Designing a minibinder against a NUDIX domain-containing protein

The target is a NUDIX domain-containing protein from Bacillota, or possibly one domain of it.

Target sequence: MQGYNVLMIYNSDMDRLLMCMRLKEPYKGLRNLVGGKIEPGESGMDAAYRELYEETNISRDQITLRHLMDFKYYYQDCYVEVYAGKLNGDVEVAGDENELYWSDLNQDFFDMALFAGEGNIGHMIEQVKMSGVLN

Starting binder: MLEELLEEIEKEVIEKKGEKVNKNELKGLIAVLRIIIEKYGIESLEKRKPLLPAMPAFNNEEYVDSIIKRFKELE

The two are predicted to dock like this:
Amino acid sequence: MQGYNVLMIYNSDMDRLLMCMRLKEPYKGLRNLVGGKIEPGESGMDAAYRELYEETNISRDQITLRHLMDFKYYYQDCYVEVYAGKLNGDVEVAGDENELYWSDLNQDFFDMALFAGEGNIGHMIEQVKMSGVLN
Amino acid sequence: MLEELLEEIEKEVIEKKGEKVNKNELKGLIAVLRIIIEKYGIESLEKRKPLLPAMPAFNNEEYVDSIIKRFKELE
Repeated sequence: MQGYNVLMIYNSDMDRLLMCMRLKEPYKGLRNLVGGKIEPGESGMDAAYRELYEETNISRDQITLRHLMDFKYYYQDCYVEVYAGKLNGDVEVAGDENELYWSDLNQDFFDMALFAGEGNIGHMIEQVKMSGVLN
Repeated sequence: MLEELLEEIEKEVIEKKGEKVNKNELKGLIAVLRIIIEKYGIESLEKRKPLLPAMPAFNNEEYVDSIIKRFKELE
């Protein structure tokens, strides 16, 4: 079963969420969160920090990641580990595969016409709020 | 009524899973179901099925199918 991660990166003020515009499948043309494959022999946390750095240039000393939740897609035989974190301070982000941007949180993250994941981004945002994991 | 069914589902998952259930995750999932249904209607749940079976609290595609059917019967 192939593992993937999804990374919910908030700015230090917790009023912006780091997102990307997908330039490749899956979800080409939709707004998404950064993330990628968990490699064989790699811990989930190590994979989360590695993918974060590769996708955004954010390093381990700039953020503390917390495991939020997992998803398992039985028919696709894959799973997703969700991590969330709040940046310690302002950082310059840089992506090489996807266009990164800071999204405000006053949007309908359940809108399938704009956001990847069939409402899952909205779900994950709600879970961050309910869990208090970044408080 | 929608709220009654949501309460029944929450109780069913707690009874089935016992102490294994993450109650905060379950409460969040129930809140999200309410948001989706109120904003987009019960009919939108079919398009969003990949979301629901992946949730640890539900843990079961058959259960997800059954609750979507129960929501549809409220109409």

Nothing here is measured; every structure and outcome is a computed prediction.

Trial 1. Q: What follows from mutating the binder's A to Q at position 54, in helix 3? A: Predicted affinity decreases, so the starting design remains the running best. The backbone hydrogen bond with target K72 survives, but packing moves from target F71 and Y73 to Y74. A small side chain may fit these rings better.

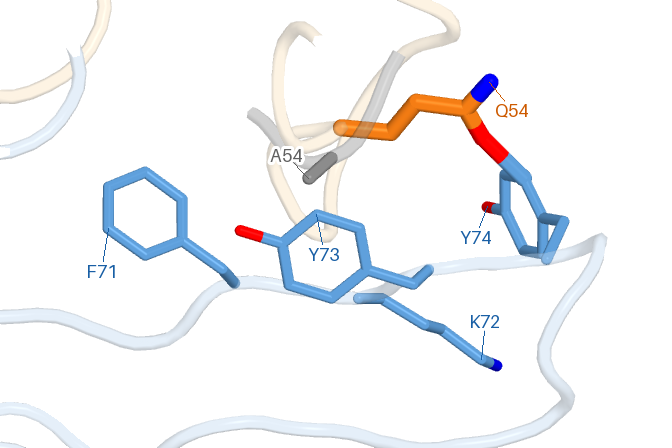
A to Q at position 54, with the old side chain gray, the new one orange, and target F71, K72, Y73 and Y74 blue. Here and below, any dashes link polar atoms that lie close in one sampled model; a bond that most other predictions lack is treated as absent in the text.

Trial 2. Q: How does Y to V at position 40, in helix 2, fare? A: Predicted affinity decreases sharply. Tyrosine hydrogen-bonds to target D108 and rests against D108 and F110, whereas the variant cannot be placed reliably. Both the ring and its hydroxyl may matter.

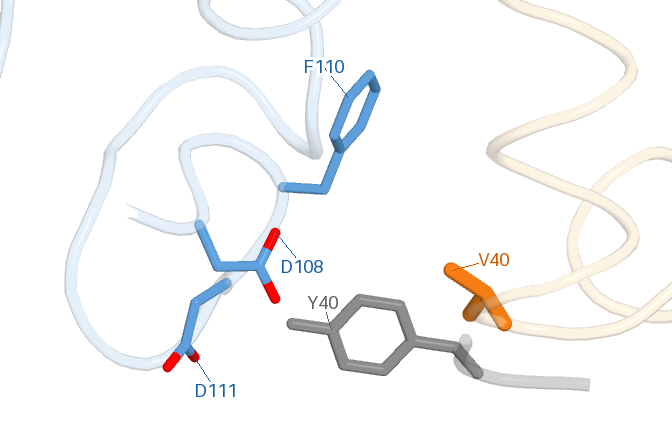
Y to V at position 40, with target D108, F110 and D111.

Trial 3. Q: What about R to H at position 48, in helix 3? A: Predicted affinity decreases. Histidine keeps the hydrogen bond to target F110's backbone and the packing against M112, although binder K47 loses touch with M112. Arginine's length and positive charge may be what is missing.

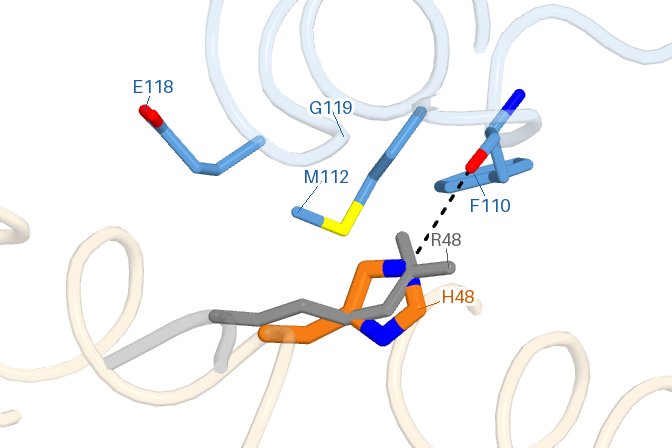
R to H at position 48, with target F110, M112 and E118.

Trial 4. Q: What do G to S at position 28 and L to F at position 29, both in helix 2, do together? A: Predicted affinity is about unchanged, and neither is kept. Both positions previously just graze the target. Now serine hydrogen-bonds to target H123 and Q127, and phenylalanine meets H123. Losses may offset this: binder E25's backbone bond to target Q127 disappears, as does binder K47's contact with target M112.

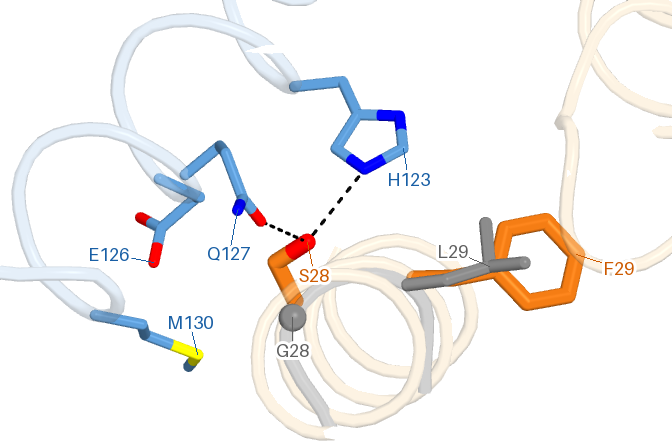
G to S at position 28 and L to F at position 29, with target H123 and Q127.

Trial 5. Q: What is the effect of K to L at position 47, in helix 3? A: Predicted affinity holds roughly steady, and lysine stays. Either side chain lies against target M112, suggesting that this contact needs hydrocarbon more than charge.

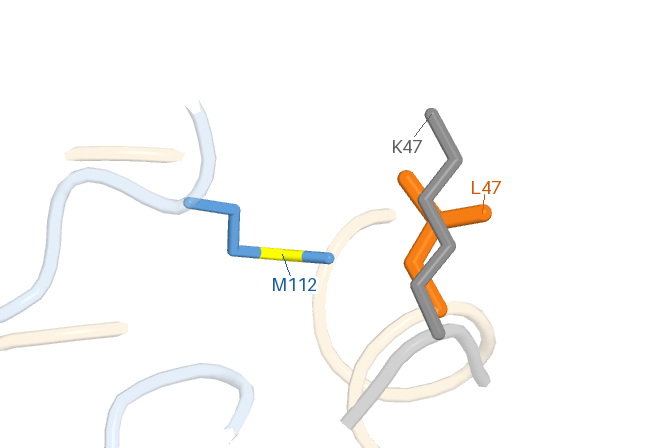
K to L at position 47, with target M112.

Trial 6. Q: What comes of K to S at position 27, in helix 2, with R to E at position 48? A: There is a large decrease in predicted affinity, and no dependable binding pose emerges. Binder K27 only brushes target M130, while R48 bonds to target F110's backbone, a hydrogen bond that glutamate's side chain cannot donate. That makes position 48 the likelier cause, though neither mutation is tested alone.

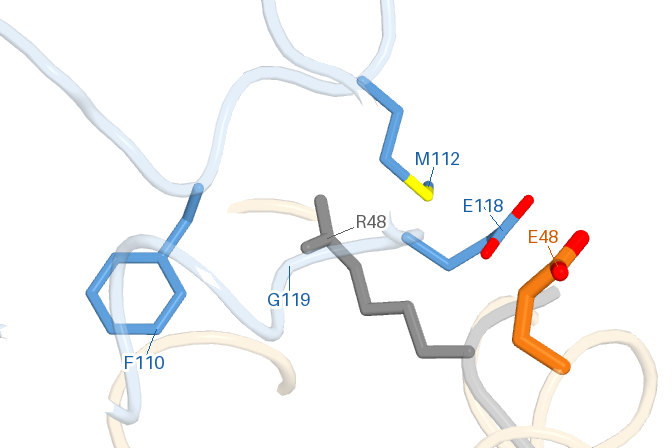
R to E at position 48, with target F110, M112 and E118.

Trial 7. Q: How do I to Q at position 35, in helix 2, and M to K at loop position 55 fare? A: Predicted affinity decreases steeply, and the binder's placement becomes uncertain. Isoleucine originally contacts target F110, and methionine target F71 and H123. Polar replacements probably suit these rings poorly, but their separate effects are unknown.

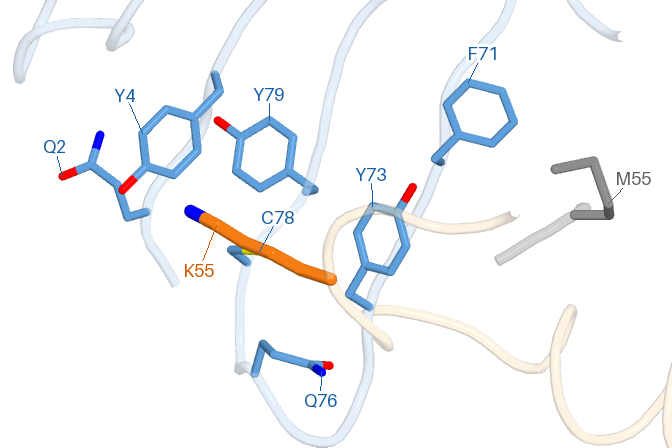
M to K at position 55, overlaid on the earlier pose, with target residues including F71 and Y73.

Trial 8. Q: What happens with N to M at loop position 59? A: Predicted affinity stays about level, and the mutation is dropped. The hydrogen bond to target Y74 goes, as does some packing by binder A54 and M55, while binder L51 gains target G119. That bond appears dispensable.

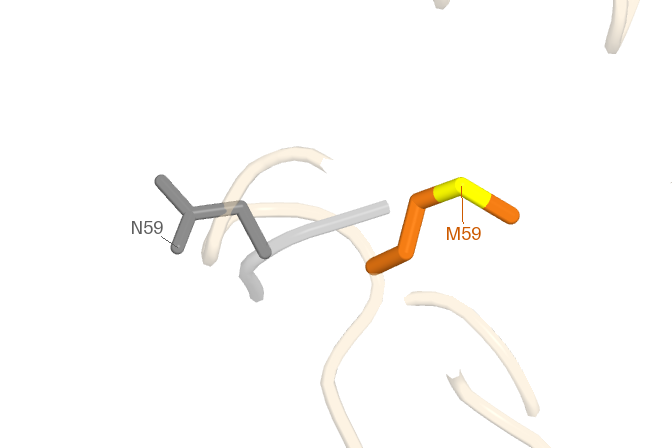
N to M at position 59, with the old binder overlaid on the new pose.

Trial 9. Q: What results from N to S at position 24 and L to K at position 29, both in helix 2? A: Together they decrease predicted affinity. Serine remains at the fringe, lysine meets target H123, and the binder shifts. Its P53 gains target F71 and H123, while its K47, A54 and M55 lose contacts. The rearrangement may be costly, but neither mutation can be singled out.

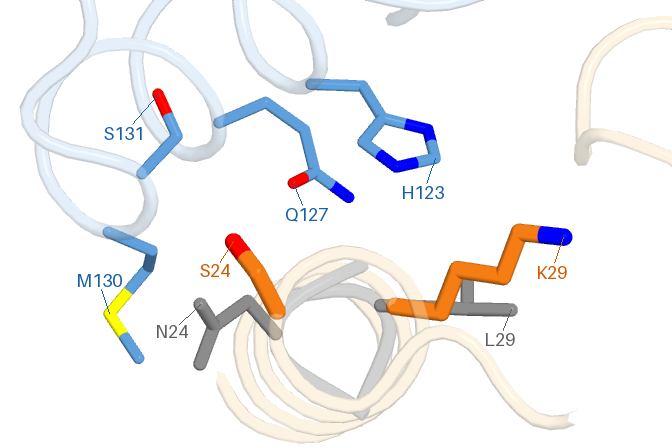
N to S at position 24 and L to K at position 29, with target H123, Q127 and M130.

Trial 10. Q: What does E to L at position 25, in helix 2, do? A: It leaves predicted affinity much the same and is not kept. Leucine preserves the contact with target M69 and the backbone bond to Q127, adding packing against Q127. The negative charge seems unnecessary.

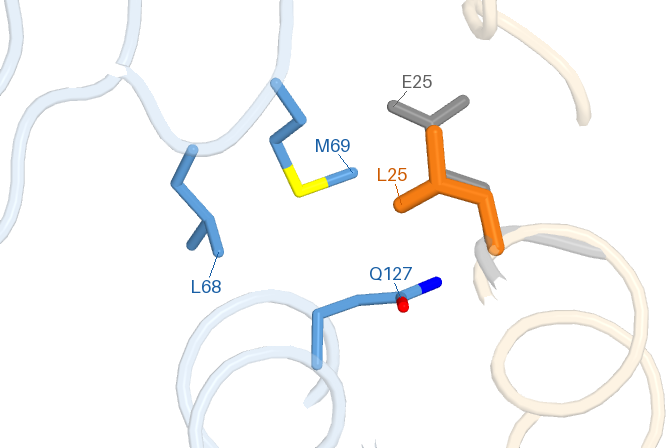
E to L at position 25, with target L68, M69 and Q127.

Trial 11. Q: How does I to F at position 36, in helix 2, turn out? A: Predicted affinity decreases greatly. Isoleucine sits against target F110, but the variant has no trustworthy pose. A bulky ring may crowd this spot despite being hydrophobic.

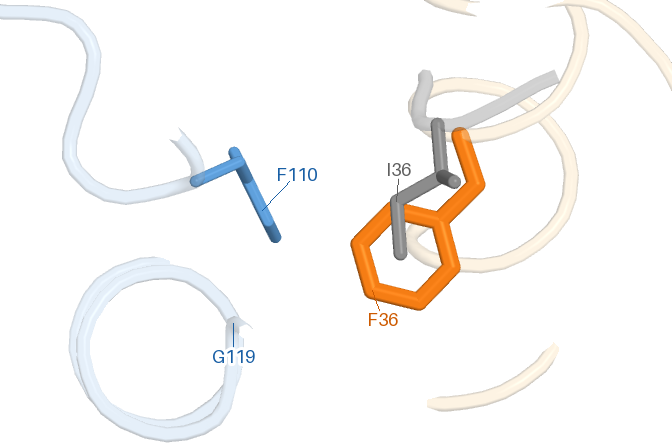
I to F at position 36, with target F110 and G119.

Trial 12. Q: What about N to I at position 24? A: Predicted affinity increases, and this design becomes the running best. Asparagine only skims target Q127, whereas isoleucine settles against target M130. Pairing a nonpolar side chain with methionine plausibly supplies the gain.

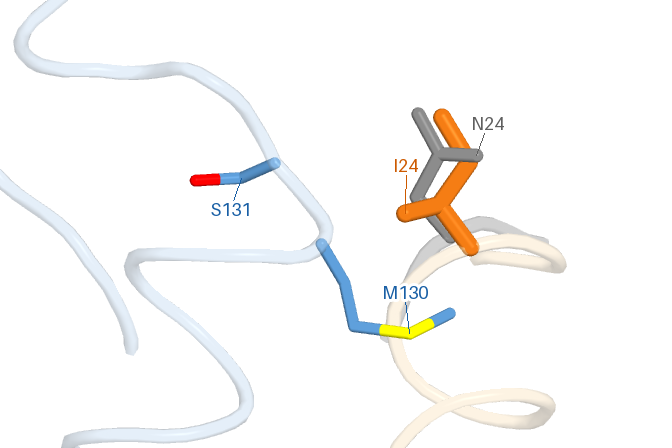
N to I at position 24, with target M130 and S131.

Trial 13. Q: What follows from L to N at position 51, in helix 3? A: Predicted affinity decreases, so leucine stays. In the running best it contacts target Y73, G117 and E118. Asparagine gives up G117 but adds a hydrogen bond to E118 and a backbone bond to target N120. These bonds may not repay the cost of stripping water from an amide.

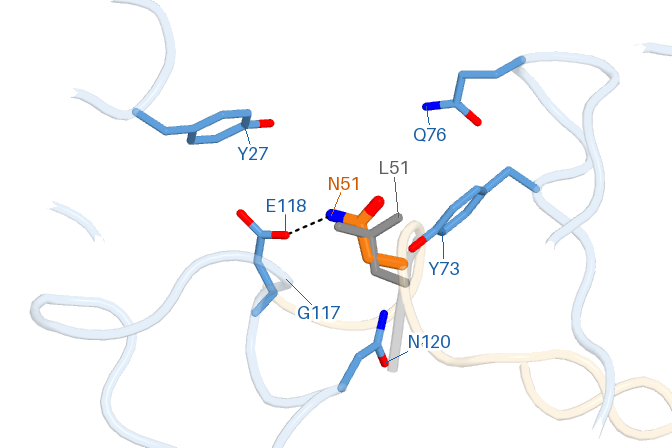
L to N at position 51, with target Y73, G117, E118 and N120.

Trial 14. Q: What comes of A to R at position 31, in helix 2, with P to V at position 53, in helix 3? A: Predicted affinity increases greatly, and both mutations join the running best. Neither original residue touches the target consistently. Arginine forms a salt bridge with target E126 and lies against M130, while valine just grazes target K72. The charge pair is a plausible contributor, but replacing proline may also steady the helix, and the trial cannot separate them.

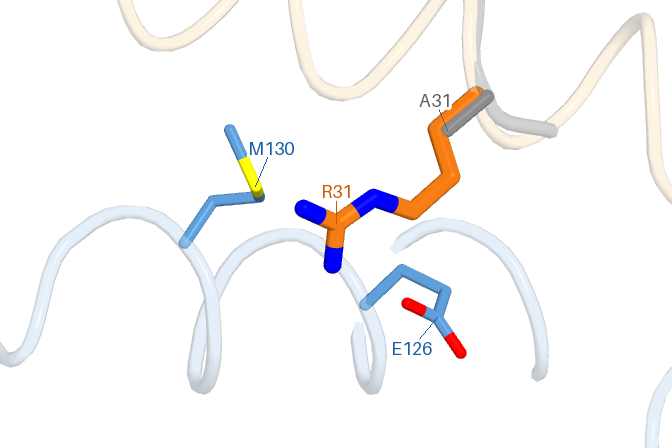
A to R at position 31, with target E126 and M130.

Trial 15. Q: What happens with I to A at position 36? A: A large decrease in predicted affinity follows. Alanine no longer reaches target F110, and binder R48 loses a hydrogen bond that it makes to target E118's backbone in the running best. Alongside trial 11, this suggests a preference for a medium-sized hydrophobic residue.

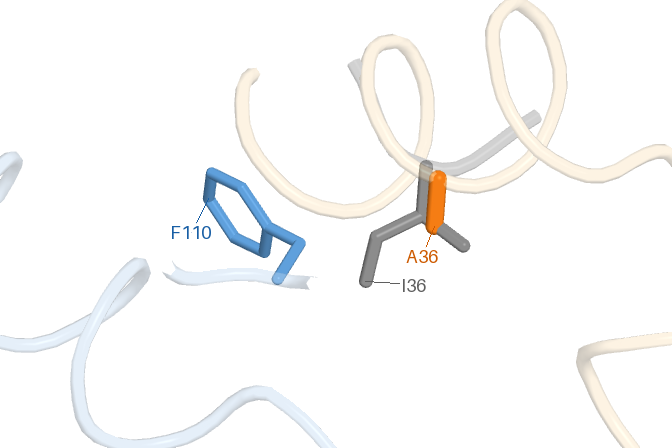
I to A at position 36, with target F110.

Trial 16. Q: How does R to N at position 48 fare? A: Predicted affinity decreases. Asparagine still touches target M112 and bonds to E118's backbone, but loses the bond to F110's backbone. All the replacements so far fit the idea that arginine's long, charged side chain best spans this target loop.

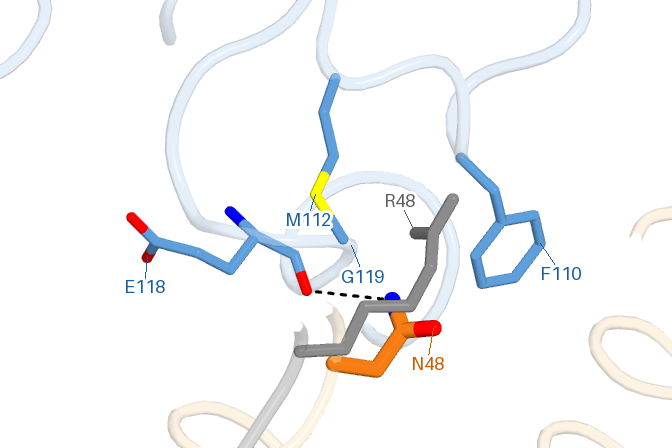
R to N at position 48, with target F110, M112 and E118.

Trial 17. Q: What is the effect of L to M at position 51? A: Predicted affinity increases, and methionine is carried forward. Like leucine in the preceding running best, it lies against target E118, G119 and N120, while binder P50 and A54 lose some packing. The contacts do not explain the gain, though a flexible, unbranched chain may fit more comfortably.

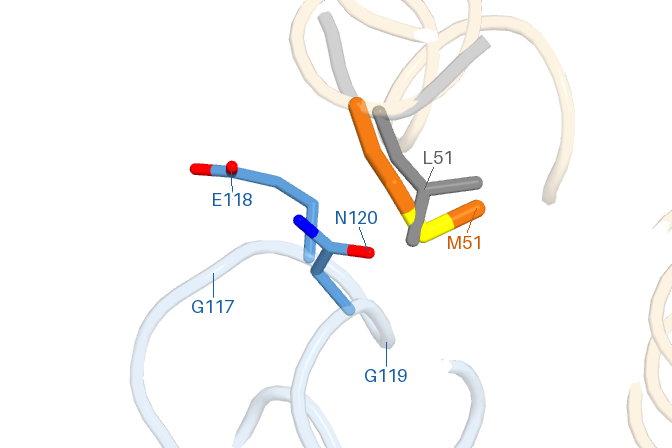
L to M at position 51, with target E118, G119 and N120.

Trial 18. Q: What results from K to T at position 39, in helix 2, with M to I at position 51? A: The pair decreases predicted affinity. Threonine loses lysine's salt bridge with target D108, and isoleucine trades target G119 for Y73 and G117. The lost charge, the branched shape at position 51, or both could be responsible.

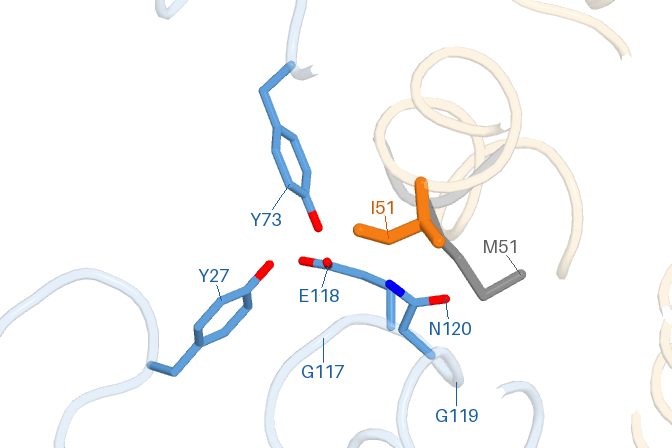
M to I at position 51, with target Y73, G117, E118, G119 and N120.

Trial 19. Q: What do V to L at position 32 and Y to A at position 40, both in helix 2, do together? A: Predicted affinity decreases sharply. Leucine keeps target F110 and H123 but loses E126, and alanine forfeits tyrosine's contacts with target D108 and F110. Trial 2 suggests that losing tyrosine could suffice, leaving leucine's effect unknown.

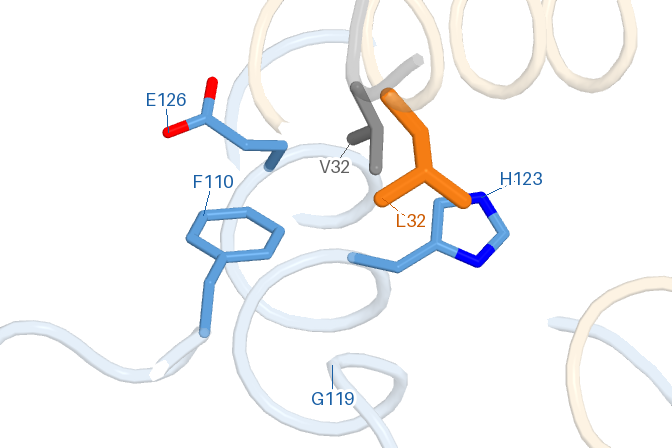
V to L at position 32, with target F110, H123 and E126.

The overall best is the design from trial 17, carrying N to I at position 24, A to R at position 31, L to M at position 51 and P to V at position 53. Its predicted affinity is far above the starting design's, and its interface is modelled with confidence.

Final binder: MLEELLEEIEKEVIEKKGEKVNKIELKGLIRVLRIIIEKYGIESLEKRKPMLVAMPAFNNEEYVDSIIKRFKELE

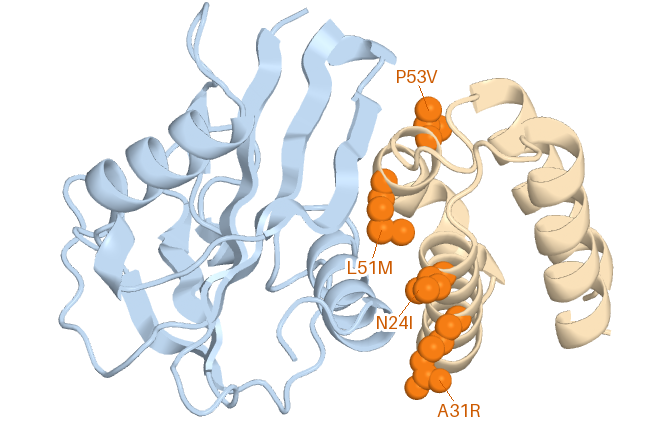
The final complex, with the target pale blue, the binder pale orange and the mutated side chains as orange spheres.

The predictions favor a binder that surrounds target F110 with the hydrophobic V32, I35 and I36 and the aromatic Y40. Polar contacts frame this patch: binder K39 and Y40 engage target D108, binder R48 spans the backbones of target F110 and E118, and binder R31, tested only alongside V53, pairs with target E126. They also favor a nonpolar residue at position 24 against target M130, methionine at 51 along target E118 to N120, and a small residue at 54 beside the target strand, with binder M55 resting on target F71 and H123.

Binder positions 25, 47 and 59 tolerate the hydrophobic replacements tried, without predicted gain. The predictions argue against enlarging or shrinking I36, replacing Y40 or R48, and putting a polar amide at position 51 or 54.